The binder covered a patch of loops, strands and helix, rich in aromatic and charged side chains, on an antirepressor protein C-terminal domain-containing protein from a termite gut metagenome. The target sequence may represent just one domain of that protein.

Target: METGITLQQMDALKCAIGYRPYRVENGIHVSTRNWCGYRQEMPFWEDLVVKGYATKRLHRLFNETVYSLSESGIKYLENVLSVKIKIS

The starting binder was a nanobody (VHH): DVQLVESGGGLVQAGGSLRVSCAASGRTISTYHIGWFRQAPGKEREFVAAIIWDTGRTYYADSVKGRFTISRDSAKNTVYLQMNSLKPEDTAVYYCAAAKAITIDYLVRPEKQNYWGQGTQVTVSS

Here is the predicted structure of the unmutated complex.
Amino acid sequence: METGITLQQMDALKCAIGYRPYRVENGIHVSTRNWCGYRQEMPFWEDLVVKGYATKRLHRLFNETVYSLSESGIKYLENVLSVKIKIS
Amino acid sequence: DVQLVESGGGLVQAGGSLRVSCAASGRTISTYHIGWFRQAPGKEREFVAAIIWDTGRTYYADSVKGRFTISRDSAKNTVYLQMNSLKPEDTAVYYCAAAKAITIDYLVRPEKQNYWGQGTQVTVSS
């Protein structure tokens, strides 16, 4: 059963991996990052963490909360966009 | 391949300003994030600043916050480091580097950089 997320959350997942539809080749998007950092916790990302689509950690040097897609978050995004995502 | 060429280093008095540039060539830089590192004599290469190519978000070492500004000109594939309020301890060879910043930690780790420029000397006299 699909767990619904907002457009803001979908955009956040895409942004964290630098998703660009024109870079999809043979059904594969190669992403060179899996993170997005903020100076404070963000409620829309915290909801993604609760749903299991993201993880978070504190980055001490920059004093930021850093969110990344979990394996489940990547699979969710692959299903919605009908692409394979490779973090490389 | 990515090639990185620094320029703009020189001798400047304490309290002065200097801008160094990093010209990227050979292809689009959108898959790599660009940062500046520096190495003073007898010290290890250390992180100075980075800019995220697509979002434009910037990151700085604590030692340069408020004094240095990293920016870019996408039309020229060039990244700049504006260094204000320079101190003698800023004396170093400044290196431009490019990385696939798979995690945020890659921005600050010299061993995670995929490409390096040749370096440009910045000397701050007292």
């Amino acid at each position: 059963m699909e767990t619904g997320i907002t457009l803001q959350q979908m955009d956040a997942l895409k942004c964290a991996i630098g998703y660009r539809p024109y870079r999809v080749e043979n059904g594969i998007h190669v992403s060179t990052r899996n993170w997005c950092g903020y100076r404070q916790e963000m409620p829309f990302w915290e909801d993604l963490v609760v749903k299991g689509y993201a993880t978070k950690r504190l980055h001490r040097l920059f004093n930021e909360t850093v969110y990344s897609l979990s394996e489940s978050g990547i699979k969710y995004l692959e299903n919605v966009l009908s692409v394979k995502i490779k973090i490389s | 391949d990515v090639q990185l060429v620094e320029s703009g280093g020189g001798l400047v008095q304490a309290g002065g300003s200097l801008r160094v540039s990093c010209a990227a060539s050979g292809r689009t830089i959108s898959t790599y994030h660009i940062g500046w590192f520096r190495q003073a004599p007898g010290k290890e290469r250390e992180f100075v600043a980075a800019i995220i190519w697509d979002t434009g978000r910037t990151y700085y070492a604590d030692s340069v916050k408020g004094r240095f500004t990293i920016s870019r000109d996408s039309a020229k594939n060039t990244v700049y480091l504006q260094m204000n309020s320079l101190k003698p301890e800023d004396t170093a060879v400044y290196y431009c580097a490019a990385a696939k910043a798979i995690t945020i930690d890659y921005l600050v780790r010299p061993e995670k950089q995929n490409y390096w420029g040749q370096g440009t000397q910045v000397t701050v006299s007292s």

Residues are numbered sequentially along each chain, not by an antibody scheme. Every structure and every effect on binding described here was computed rather than measured. Each design changed a few residues of the best design so far, which at first was the starting nanobody.

## Design 1

Taken together, I to L at position 52 in CDR2 and I to G at position 102 in CDR3 were predicted to disfavor binding. L52 still lay against target W35. G102 kept the backbone hydrogen bonds to target T32 and N34 but, lacking a side chain, lost the contact with S88. Binder S30 also lost its hydrogen bond to target R23. Glycine's flexibility may have added to the cost. Neither change was kept.

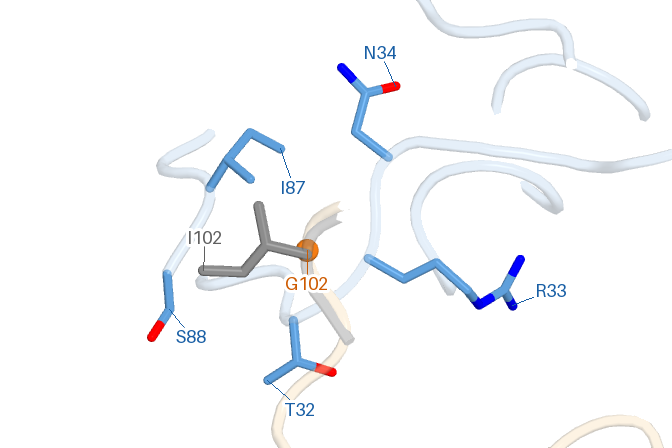
I to G at position 102 near target T32, N34 and S88, with the old side chain gray, the new one orange and target residues blue. These views use one predicted model apiece and draw its polar contacts as dashes; the description keeps to bonds found in a majority of the models.

## Design 2

The variant with Y to K at position 59, D to S at 105 and L to K at 107 looked, in the prediction, like a far worse binder than the best design so far. It could not be placed reliably on the target. Binder Y59 in CDR2 had touched target W35 and F62 and hydrogen-bonded to E64. In CDR3, D105 had formed a salt bridge with target R57, and L107 had rested on W35. Lysines probably suited this aromatic patch poorly, and serine could not replace the charge. All were discarded.

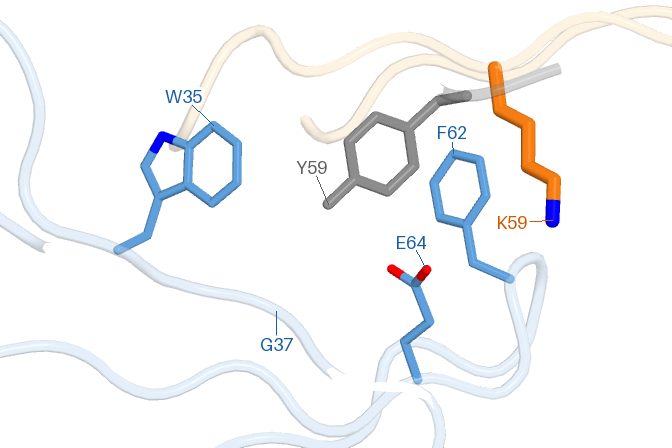
Y to K at position 59, with target W35, F62 and E64.

## Design 3

Grafting Y to I at position 59 and I to Y at 104 onto the best design so far greatly loosened its predicted grip. No dependable binding arrangement emerged, and both were dropped. Binder I104 in CDR3 had nestled among target W35, H59, F62 and V66, where tyrosine may have been too bulky. Isoleucine at 59 could not supply tyrosine's hydrogen bond to target E64.

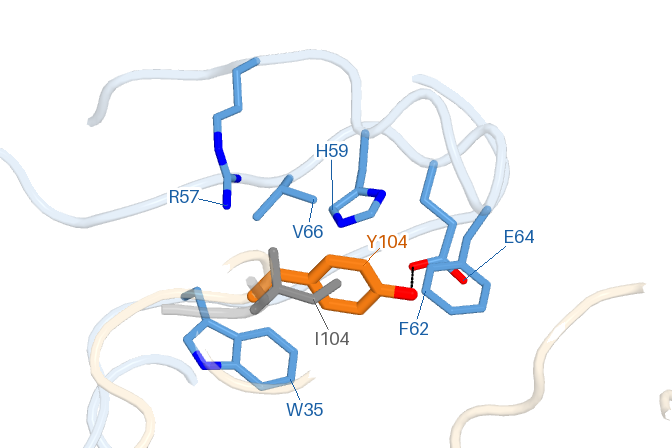
I to Y at position 104, with target W35, H59, F62 and V66.

## Design 4

Computationally, the binder carrying H to D at position 33 and I to T at 102 bound comparably to the best design so far. Binder H33 in CDR1 had only grazed target R33, and aspartate found no lasting partner. T102 kept its backbone bond to target T32 but lost N34 and S88, while binder S30 and T31 also lost hydrogen bonds. The contacts did not explain why this cost so little. Neither change was adopted.

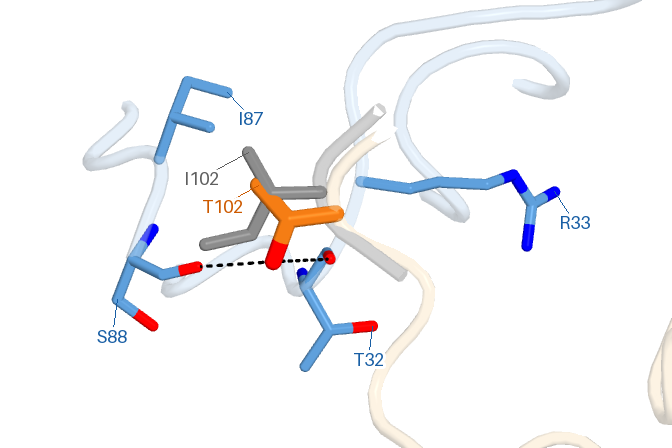
I to T at position 102, with target T32, R33 and S88.

## Design 5

Once S to D at position 30, K to R at 100 and T to S at 103 were made, the predicted interaction stayed about as it was. In CDR1, D30 replaced a hydrogen bond to target R23 with a salt bridge and added a hydrogen bond to Y22. In CDR3, R100 lay against target T32 as lysine had, and S103 remained peripheral. Exposed salt bridges often gain little because water competes for the charges, which may have applied here. The changes were set aside.

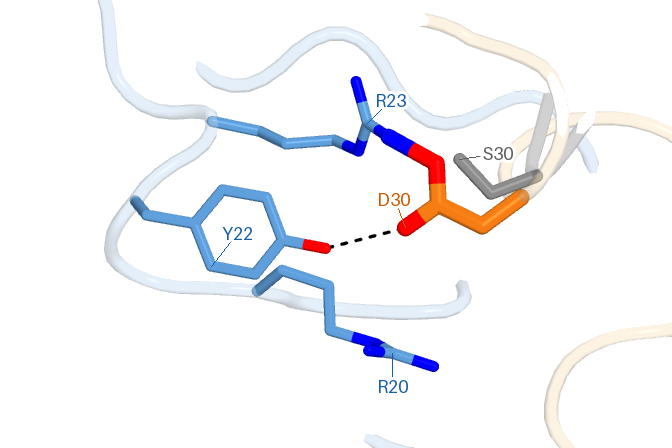
S to D at position 30, with target R20, Y22 and R23.

## Design 6

As a pair, D to T at position 54 and D to G at 105 appeared to strongly disfavor predicted binding. The model found no convincing placement, and both were rejected. Binder D54 in CDR2 had formed salt bridges with target R20 and R33, and D105 with target R57. Removing both acids probably left these arginines without partners, though the cost could not be divided between the changes.

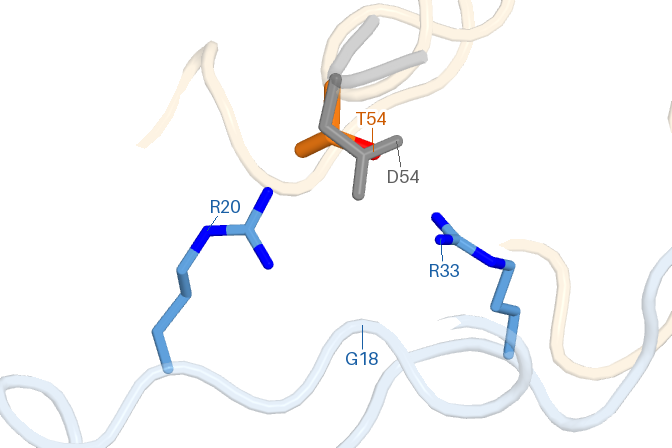
D to T at position 54, laid onto the earlier design's pose, with target G18, R20 and R33.

## Design 7

The variant with T to L at position 55, K to R at 100 and T to I at 103 looked like a better binder in the prediction. In CDR2, T55 had scarcely reached target C15 and R33, whereas the longer leucine settled against both. R100 kept the contact with target T32, and I103 only brushed W35. The added nonpolar contact at 55 was a plausible cause, although it was not tested alone. This became the best design so far.

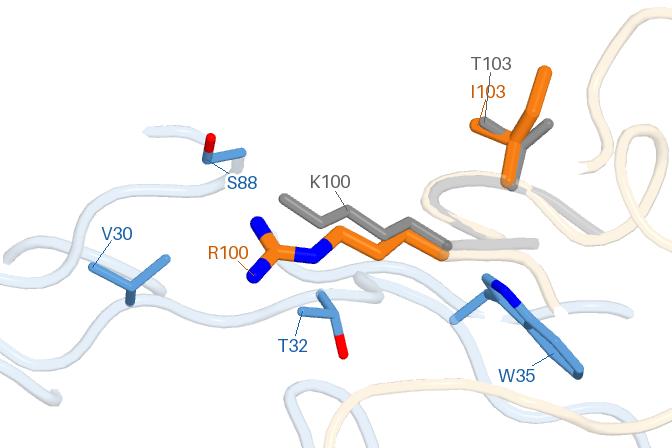
K to R at position 100 and T to I at 103, with target T32, W35 and S88.

## Design 8

Introducing R to F at position 57 and R to K at 100 sharply loosened the modelled grip. No trustworthy complex was obtained, and neither was retained. Binder R57 in CDR2 had donated a hydrogen bond to the backbone of target G37, which a phenylalanine side chain cannot do. Since lysine at 100 had been tolerated in the starting nanobody, position 57 was the likelier cause.

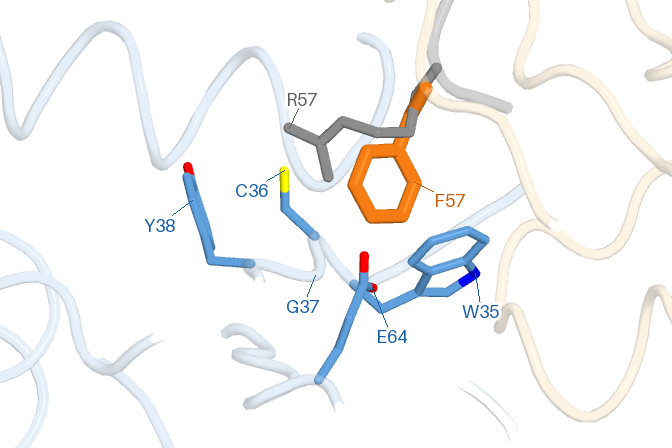
R to F at binder position 57, laid onto the earlier design's pose, with target W35, G37 and E64.

## Design 9

Computationally, the binder carrying A to G at position 101, I to Y at 102 and I to D at 103 bound far less favorably than the best design so far. Yet these CDR3 residues kept their backbone bonds to target T32, N34 and W35. Y102 traded target S88 for R33 and I87, and D103 gained a salt bridge with target R57. The contacts did not account for the loss, though glycine may have made the loop too flexible. All were discarded.

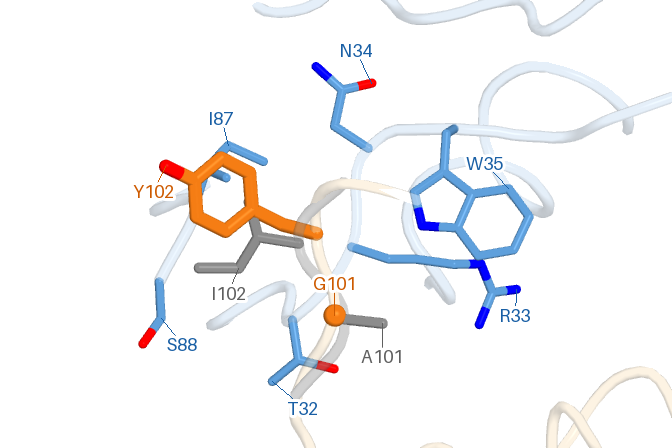
A to G at position 101 and I to Y at 102, with target T32, N34, W35 and I87.

## Design 10

With H to Y at position 33, R to A at 57 and L to F at 107 in place, the predicted interaction was severely undermined. Y33 gained a hydrogen bond to target R33, F107 stayed against W35, and binder D54 regained a salt bridge with target R20 that had lapsed in design 7. However, A57 could not reach the backbone of target G37. As in design 8, this suggested a need for a long hydrogen-bond donor at 57. None was carried forward.

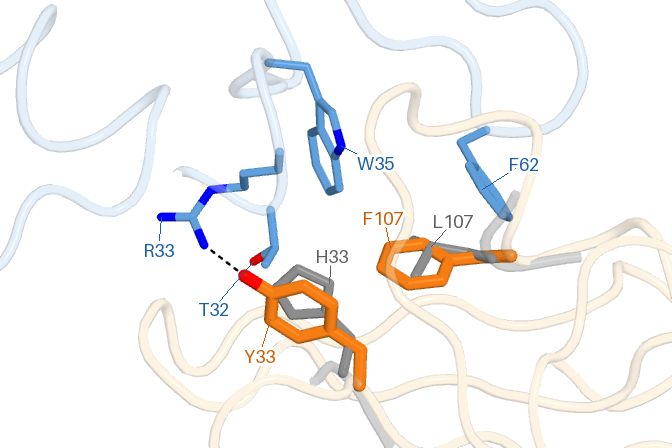
H to Y at position 33 and L to F at 107, with target R33, W35 and F62.

## Design 11

Taken together, L to I at position 55 and I to Y at 102 were predicted to disfavor binding. Isoleucine, which branches closer to the backbone, only skimmed target C15 and R33. Y102 reached target I87 but lost the backbone bond to T32. Either loss could have mattered, and both changes were dropped.

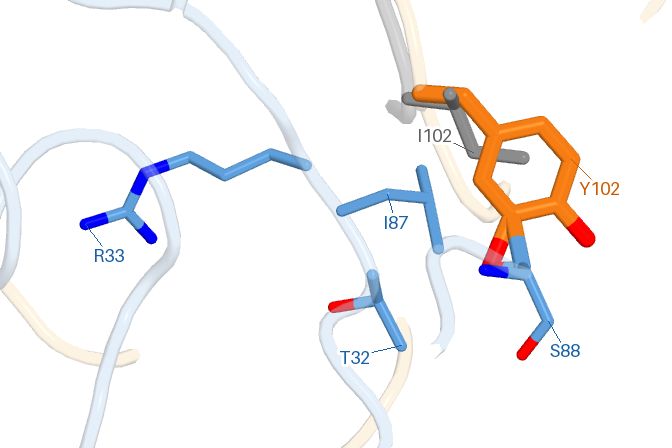
I to Y at position 102, with target T32, I87 and S88.

## Design 12

The variant with L to Q at position 55, I to V at 104 and V to I at 108 looked like a far worse binder when modelled. Each residue kept its partners, including target L61 and F62 for position 108 in CDR3, so the contacts gave no clear explanation. Polar glutamine may have suited target C15 less well, and valine may have underfilled the pocket at 104. The changes were not kept.

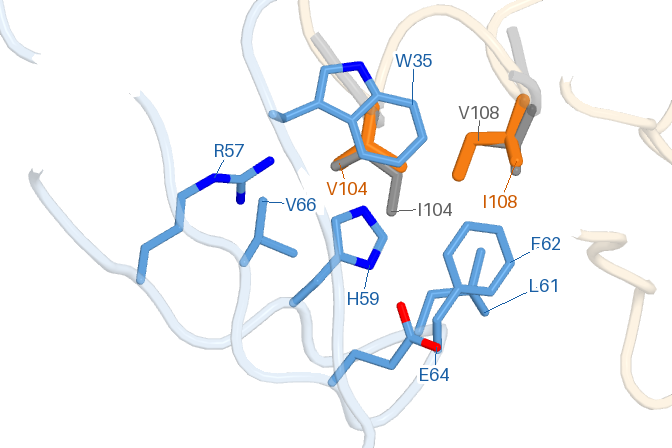
I to V at position 104 and V to I at 108, with target W35, H59, L61, F62 and V66.

## Design 13

Grafting T to Y at position 31 and R to K at 57 onto the best design so far improved its predicted grip. In CDR1, Y31 kept the backbone bond to target T32 and added contact with R23 and T32. K57 preserved the bond to target G37 and made a salt bridge with E64, as a long, positive side chain can. Binder D54 also paired with target R20, and R100 bonded to the backbone of target S88. Both changes were carried forward, with the credit unresolved.

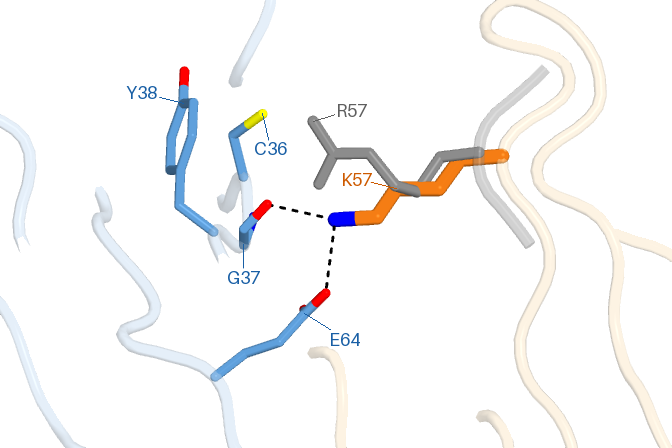
R to K at binder position 57, with target G37, Y38 and E64.

## Design 14

Computationally, the binder carrying I to V at both positions 102 and 104 bound unfavorably compared with the best design so far. Both valines kept their partners, and binder D105 gained a hydrogen bond to target H59. Valine is a carbon smaller than isoleucine, so the same contacts may have been less snug. The isoleucines stayed.

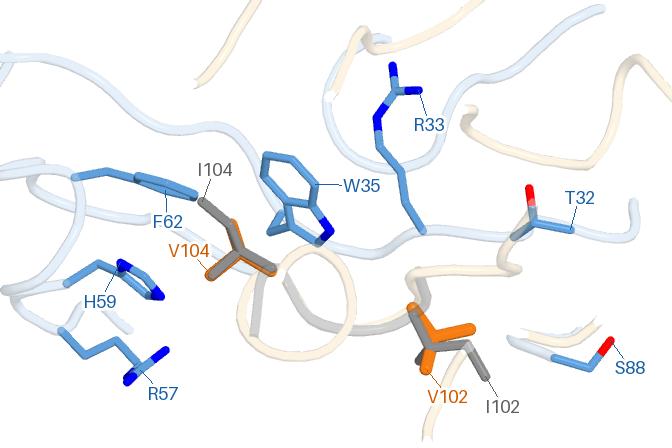
I to V at positions 102 and 104, with target T32, W35, H59, F62 and S88.

## Design 15

Once I to A at position 104 and D to A at 105 were made, the predicted interaction was greatly weakened. A104 retained target W35 but lost H59, F62 and V66, and A105 gave up the salt bridge with target R57. A new hydrogen bond from binder R100 to target S88 apparently could not offset the emptied pocket and missing charge. Both were rejected.

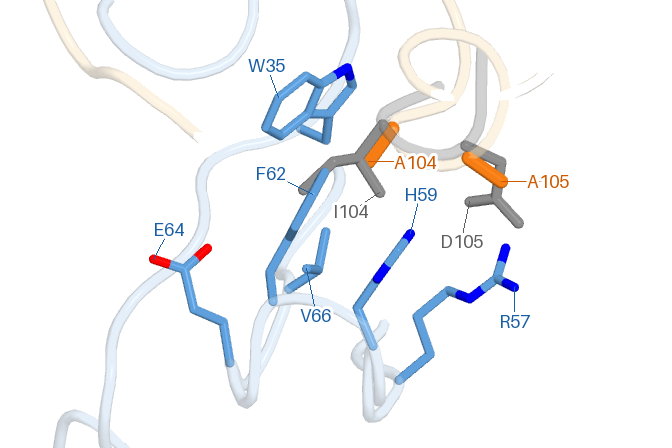
I to A at position 104 and D to A at 105, with target W35, R57, H59, F62 and V66.

## Design 16

As a pair, S to Q at position 30 and V to A at 108 appeared binding-neutral in the prediction. Q30 kept a hydrogen bond to target R23 made through the backbone. A108 largely withdrew from target L61 and F62, and binder Y31 lost contact with target R23, suggesting that these contacts contributed little. The best design so far stood.

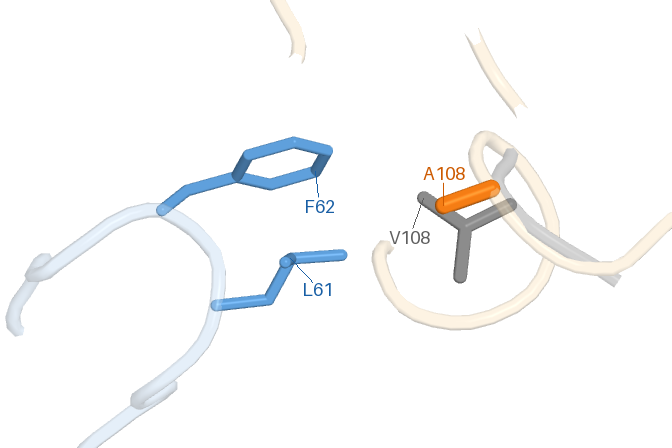
V to A at position 108, with target L61 and F62.

## Design 17

The variant with Y to I at position 31 and Y to N at 32 looked like a better binder in the prediction. I31 made only glancing contact with target R23 and T32. Binder Y32 had lacked a stable partner, but the smaller, polar N32 fitted against target T32 and R33 and hydrogen-bonded to R33. CDR1 and CDR3 seemed to resettle: S30 lost its bond to target R23, while I29 met target Y22, A101 bonded to the backbone of target T32, and I102 reached target I87. Both changes were kept.

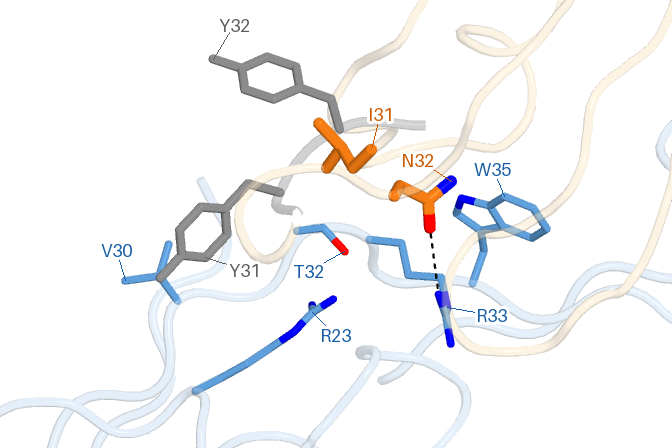
Y to I at position 31 and Y to N at 32, with target R23, T32 and R33.

## What the predictions favored

Design 17 was the best overall, with a confidently modelled interface and far better predicted binding than the start. It carried I31, N32, L55, K57, R100 and I103: DVQLVESGGGLVQAGGSLRVSCAASGRTISINHIGWFRQAPGKEREFVAAIIWDLGKTYYADSVKGRFTISRDSAKNTVYLQMNSLKPEDTAVYYCAAARAIIIDYLVRPEKQNYWGQGTQVTVSS

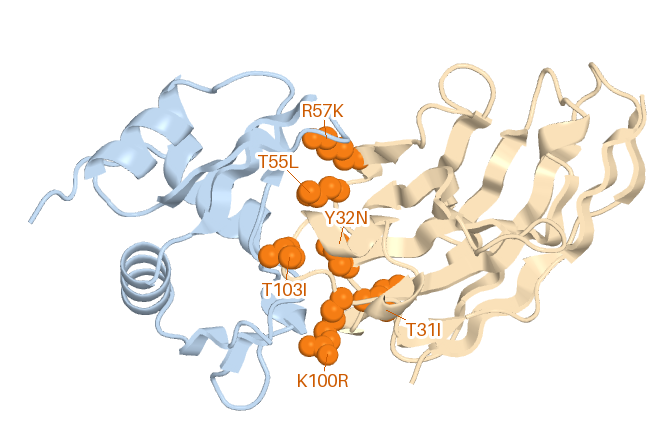
The whole final complex, with the target pale blue, the binder pale orange and side chains differing from the start as orange spheres.

Since changes always came in groups, preferences at single positions remained inferences. The predictions favored covering target W35 and F62 with nonpolar and aromatic side chains, chiefly binder I104 and Y59, supported by F47, I52 and L107. Around that core, they favored complementary charges: binder D54 for target R20 and R33, binder D105 for target R57, and lysine at binder 57, or else arginine, for target E64 and the G37 backbone.

Along target residues 32 to 35, the favored arrangement used backbone hydrogen bonds from binder A101 and I102, with a small polar residue at binder 32 and leucine at 55 beside target C15 and R33. Binder positions 30 and 108 seemed more forgiving. The predictions argued against resizing I104, replacing Y59, removing the acids at 54 and 105, taking the donor from 57, or placing glycine or tyrosine at 102.